Designing a nanobody against a Roseateles tetratricopeptide repeat protein

Target, a tetratricopeptide repeat protein from Roseateles: MEPGDYYMLGSLRMREAKLESAAQCFEHDIALASKTGTYYFLGSSAIRLADLMLRLNNPSRAKEVMALVDDETGEYIDGAGFRTKAVLLREAEEQLIHRPSAE

Starting nanobody, numbered sequentially along the chain: QVQLQESGGGLVQAGGSLRLSCAASGNGVDFKTVGWYRQAPGKERELVASILANILTNYADSVKGRFTISRDNAKNTVYLQMNSLKPEDTAVYYCAAKERPLYGNPEEMMRKMDYWGQGTQVTVSS

The two are predicted to dock like this:
Amino acid sequence: MEPGDYYMLGSLRMREAKLESAAQCFEHDIALASKTGTYYFLGSSAIRLADLMLRLNNPSRAKEVMALVDDETGEYIDGAGFRTKAVLLREAEEQLIHRPSAE
Amino acid sequence: QVQLQESGGGLVQAGGSLRLSCAASGNGVDFKTVGWYRQAPGKERELVASILANILTNYADSVKGRFTISRDNAKNTVYLQMNSLKPEDTAVYYCAAKERPLYGNPEEMMRKMDYWGQGTQVTVSS
Repeated sequence: MEPGDYYMLGSLRMREAKLESAAQCFEHDIALASKTGTYYFLGSSAIRLADLMLRLNNPSRAKEVMALVDDETGEYIDGAGFRTKAVLLREAEEQLIHRPSAE
Repeated sequence: QVQLQESGGGLVQAGGSLRLSCAASGNGVDFKTVGWYRQAPGKERELVASILANILTNYADSVKGRFTISRDNAKNTVYLQMNSLKPEDTAVYYCAAKERPLYGNPEEMMRKMDYWGQGTQVTVSS
């Protein structure tokens, strides 16, 4: 499996609304970067994985993967409506705040 | 001001083990990239292992399977577990860190590191 193949497959699974399958694809792309030393898709996979993790209510994982992305790189907004790193981090922190029952 | 302090070096017989620690002190900076480098007398400093965001680890070919880099964020400390040590591992070991994620070319990564420890000697006898 070449670097980028899982990124493309994950992107297809997102278009098909198969969110958990898409997340698994981006996880594989990130892991493959470490094994191959090829980092071209790492930032894109990490940002898309973080967005998916927030949609799946896993803000801790979202924060972990966003640490792979330089702040400047993570601020690009593409025309497909993907959120930037700063926006995703803000949402992750909001999800992590435990909201006790009203008293 | 951030400071890095290595510890855990020493003299060990071949086949033995050591665990190096790199403690960061100062204003609570979260380093995304931490690396261990080593320099033997008369040789250039080389990357031994690096860890990015507690997710991606990389190792020099000469240490794969023997050394493990790990990180304890609560203690702001990075470790290098060195097993099956060889005389060729004799060197001064340095930790280095950068706030931003670094990956790719090891030589370029070394030049972009912002913080360096003072080094700890590891000597492996036959």

All structures and binding outcomes here are computed predictions rather than measurements.

1. The first design combines A53G in CDR2 with P106R in CDR3; predicted binding is greatly enhanced. Binder A53 rests against target A67 and L68, which glycine only grazes, while R106 brushes target T36 and G37 where proline had no lasting contact. Binder K32 leaves target A67, but binder L52 gains target Y39, and binder N58 meets target G37 and hydrogen-bonds to the S34 backbone. CDR2 may be settling into a better fit, though neither change can be credited alone. Both are carried forward.

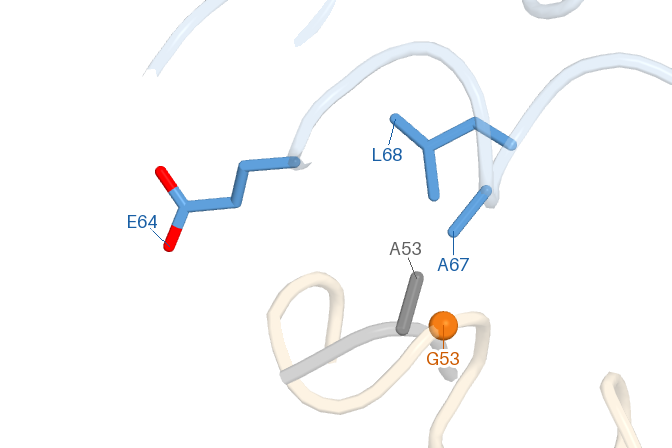
A53G with target E64, A67 and L68, showing the old side chain in gray, the new in orange and the target's residues in blue. The close-ups each come from a single predicted structure, whose polar contacts are dashed; the text follows the consensus of the predictions, so the two can differ.

2. If G104F in CDR3 is tested, it should come out far behind the best design so far. Binder G104 makes a backbone-to-backbone hydrogen bond with target Y39, and the variant cannot be placed reliably on the target. Backbones this close probably leave no room for a ring.

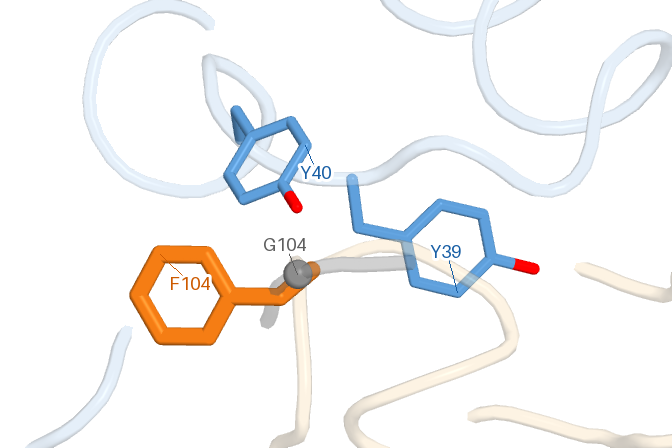
G104F laid onto the earlier design's pose, with target Y39 and Y40.

3. When Y103K is applied in CDR3, binding is expected to weaken sharply. Binder Y103 lies against target Y39, L42, G43 and D70 and hydrogen-bonds to the L68 and D70 backbones. With lysine, no convincing bound arrangement emerges. A flexible, charged chain apparently cannot replace a broad ring tipped with a hydroxyl.

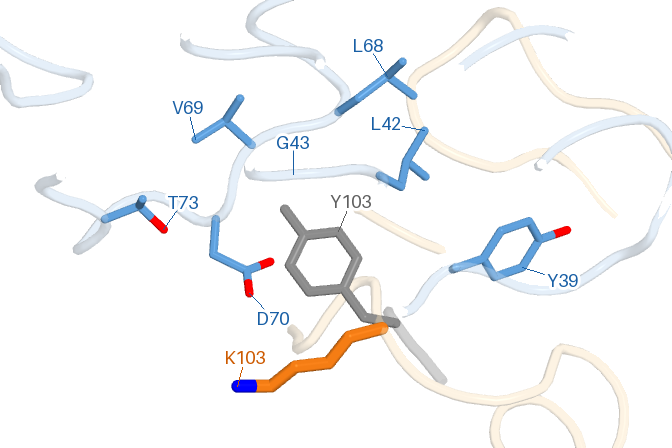
Y103K among target Y39, L42, G43, L68 and D70.

4. Next come P101K and N105K in CDR3, which hurt predicted binding badly. Binder P101 sits on target L68 and D70, whereas K101 scarcely reaches D70. Binder N105 touches and hydrogen-bonds to target Y40, whereas K105 bonds to target T38. Several CDR2 contacts disappear, and binder K32 forms a salt bridge with target D71 but nears the like-charged K85. Either change could be responsible.

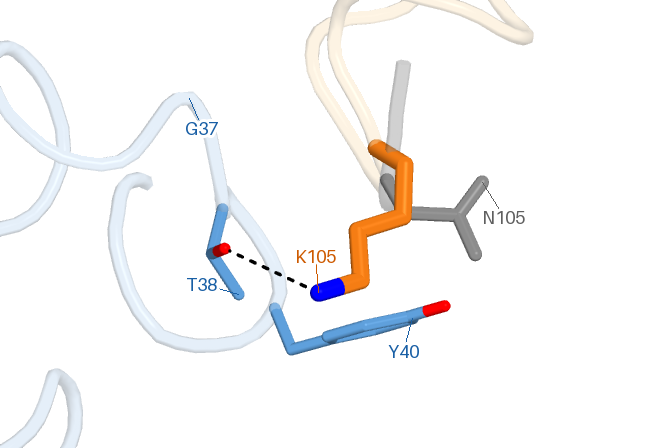
N105K with target G37, T38 and Y40.

5. This design carries N105Y alone; modelled binding is greatly diminished. Tyrosine leans on target T38 and gives up the hydrogen bond and packing with target Y40. Binder R106 gains a backbone bond to target G37, but binder L52, N58 and Y103 each lose a contact. The short amide seems better matched to Y40 than either larger replacement.

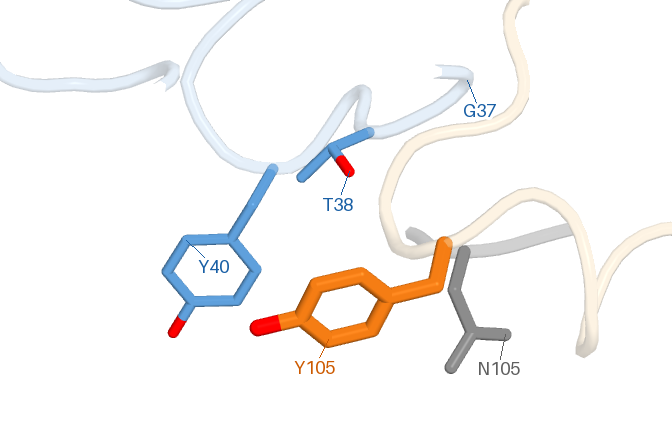
N105Y with target G37, T38 and Y40.

6. With N58H in CDR2 and G104I in CDR3, the nanobody should fall far behind the best design so far. The original residues both hydrogen-bond to the target backbone, at S34 and Y39 respectively, and the variant has no dependable placement. Crowding at binder position 104 would agree with design 2, leaving the effect of histidine unknown.

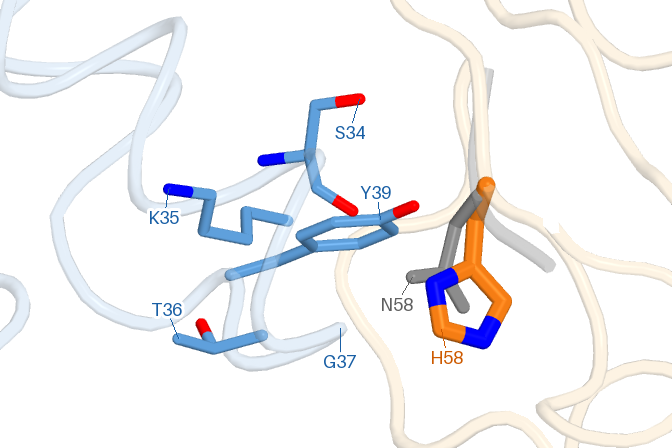
N58H with target S34, K35, T36, G37 and Y39.

7. When L52N in CDR2 and Y103R in CDR3 are applied, the predicted hold on the target weakens greatly. Binder L52 and Y103 both engage target Y39 and L68, and their replacement leaves the binding geometry uncertain. Polar and charged groups probably suit this largely nonpolar patch poorly, although the two effects cannot be separated.

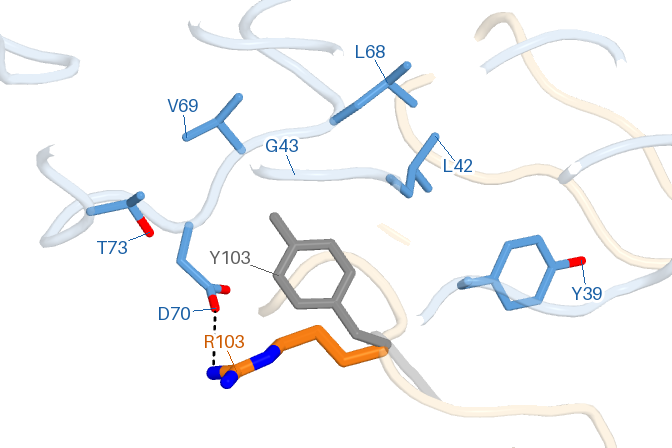
Y103R among target Y39, L42, G43, L68 and D70.

8. The next change is S50M in CDR2, which hurts computed binding. Serine lightly touches target Y39, while methionine finds no lasting partner. Binder L52, N58 and Y103 lose their packing against target L68, G37 and Y39 respectively. The longer side chain may disturb its neighbours while adding nothing itself.

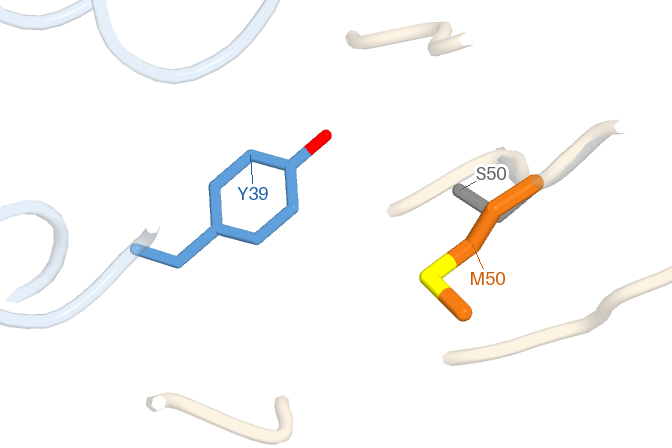
S50M with target Y39.

9. This design pairs L56S in CDR2 with N105R in CDR3; predicted binding is much diminished. Binder L56 nestles among target S34, Y39, L42 and L68, and binder N105 bonds to target Y40. The variant yields no trustworthy complex. Serine would remove hydrophobic surface and arginine may miss Y40, so both are plausible causes.

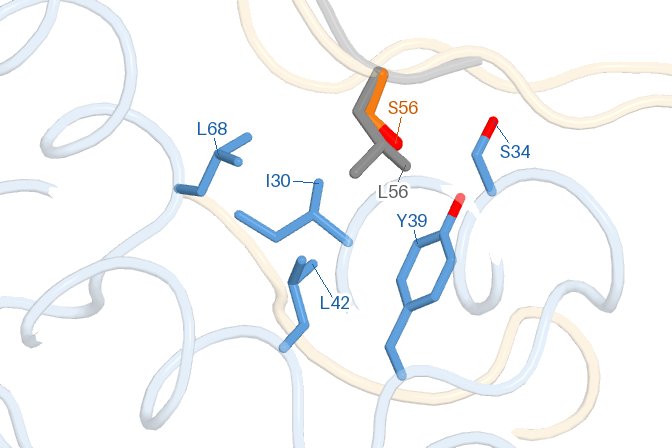
L56S laid onto the earlier design's pose, with target I30, S34, Y39, L42 and L68.

10. If S50R and N58D in CDR2 are tested together, they should trail the best design so far. Arginine, like serine, only skims target Y39. Aspartate touches and hydrogen-bonds to that tyrosine, replacing asparagine's contacts with target S34 and G37. Binder K32 regains target A67, but binder L52 and Y103 lose some packing. The new contacts apparently do not repay the losses.

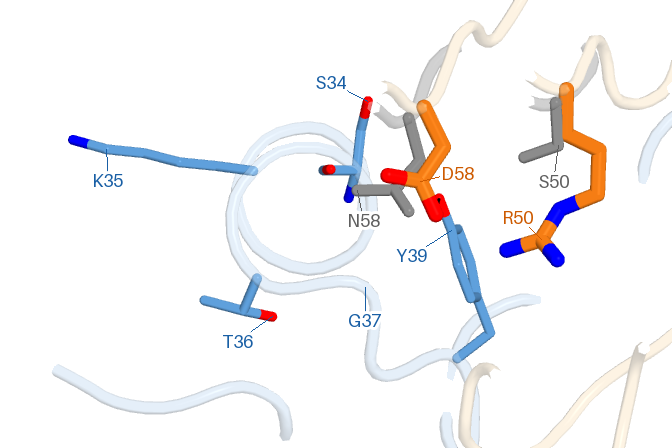
N58D and S50R with target S34, K35, T36, G37 and Y39.

11. When Y103V is applied, binding is expected to weaken. Valine only brushes target Y39 and Y40, losing tyrosine's broad packing and both hydrogen bonds. Binder L102 and R106 pick up contacts, while binder L52, N58 and N105 each lose one. The setback is smaller than with lysine, suggesting that this site tolerates a small nonpolar group better than a positive charge.

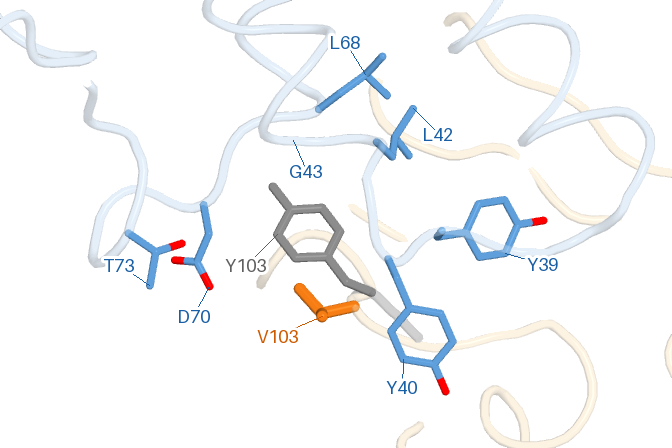
Y103V among target Y39, Y40, L42, L68 and D70.

12. Next are R100M and R106F in CDR3, which severely hurt predicted binding. Binder R100 forms salt bridges with target D70 and E72, whereas binder R106 only grazes target T36 and G37. The variant cannot be positioned with confidence. Losing the charge pairing is a likely explanation, but R100M is not tested alone.

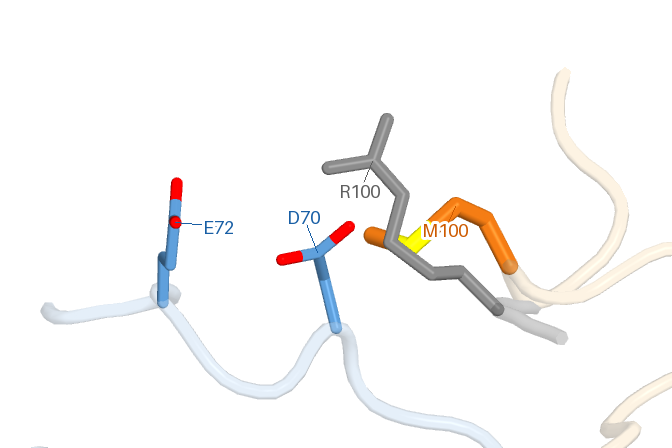
R100M with target D70 and E72.

13. This design carries T57I in CDR2 and R106K in CDR3; modelled binding drops steeply. Isoleucine keeps the backbone hydrogen bond to target S34, and lysine keeps the faint contact with target T36 and G37. Binder L52 and Y103 slip off target L68 and Y39 respectively, but the contacts do not explain so large a loss.

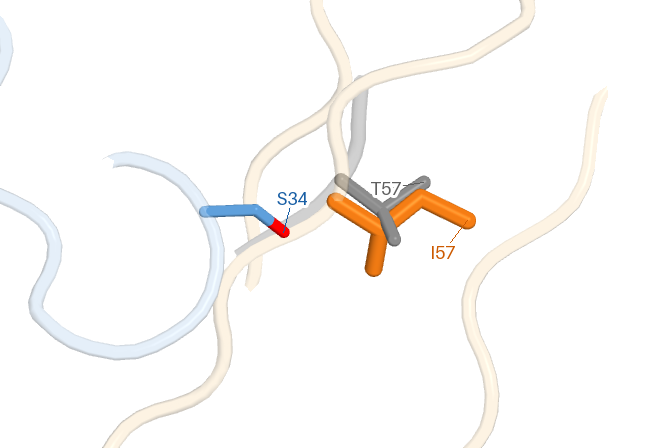
T57I with target S34.

14. If G104D is tested, it should finish far behind the best design so far. Where glycine bonds to the backbone of target Y39, aspartate gives no reliable complex. Designs with aromatic, branched and acidic residues here all fare poorly, suggesting a need for glycine's small size or backbone freedom.

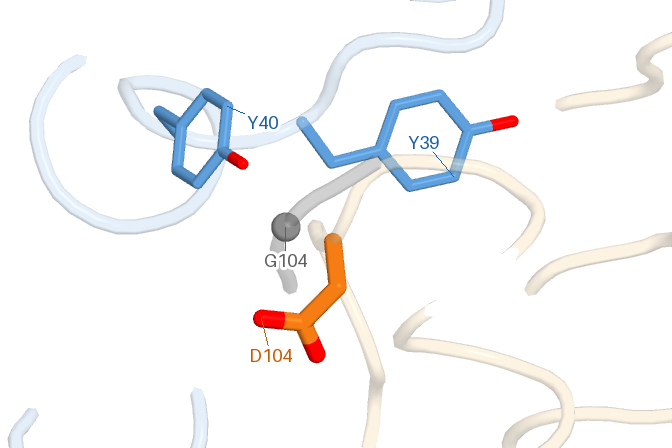
G104D laid onto the earlier design's pose, with target Y39 and Y40.

15. When P101V is applied, binding is expected to strengthen. Valine keeps proline's contact with target L68, though not that with D70. Binder L52 also leaves target L68, and binder K32 approaches the like-charged target K85, so the contacts do not explain the gain. Valine may relax the loop while staying nonpolar. This change is carried forward.

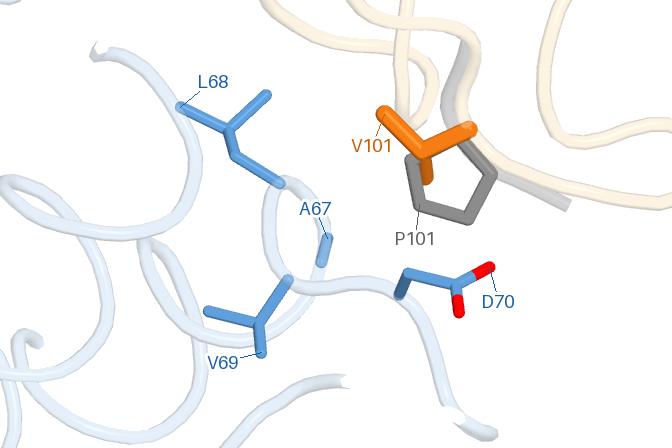
P101V with target A67, L68, V69 and D70.

16. Next come K98H and M109I in CDR3, which help predicted binding. Neither residue at binder position 98 holds a target contact, and isoleucine, like methionine, rests on target Y39. Binder V101 gains target V69 and binder K32 moves away from target K85, while binder I55 and L56 lose target E64 and I30 respectively. Better loop packing or reduced repulsion may contribute, but neither change is isolated. Both are kept.

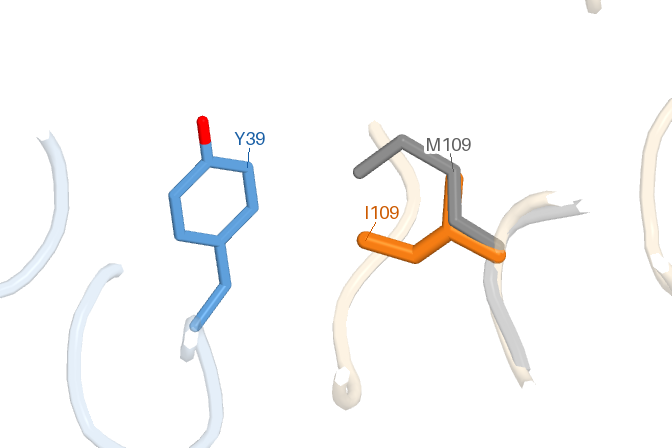
M109I with target Y39.

The best design overall carries A53G, K98H, P101V, P106R and M109I. Its interface is confidently modelled, and it is predicted to bind far better than the start.

Final sequence: QVQLQESGGGLVQAGGSLRLSCAASGNGVDFKTVGWYRQAPGKERELVASILGNILTNYADSVKGRFTISRDNAKNTVYLQMNSLKPEDTAVYYCAAHERVLYGNREEIMRKMDYWGQGTQVTVSS

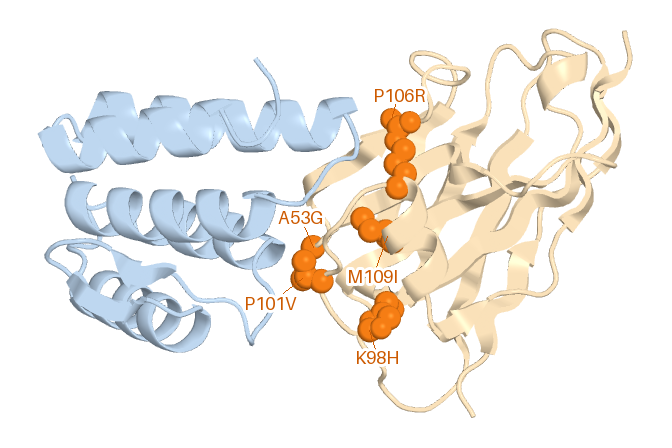
The whole final complex, with the target pale blue, the binder pale orange and the side chains that differ from the start as orange spheres.

Against this target, the predictions favor a CDR3 with tyrosine at 103 for packing and hydrogen bonding, glycine at 104 against the target Y39 backbone, and asparagine at 105 for target Y40. They also appear to favor arginine at 100 opposite target D70 and E72. Nonpolar binder residues L52, I55, L56, V101 and I109 cover the patch around target Y39, L42 and L68, while binder T57 and N58 hydrogen-bond to target S34 and binder position 50 stays small. The predictions argue against replacing glycine at 104, removing the ring at 103, enlarging 50 or 105 and, less certainly, putting polar or charged groups on the nonpolar patch.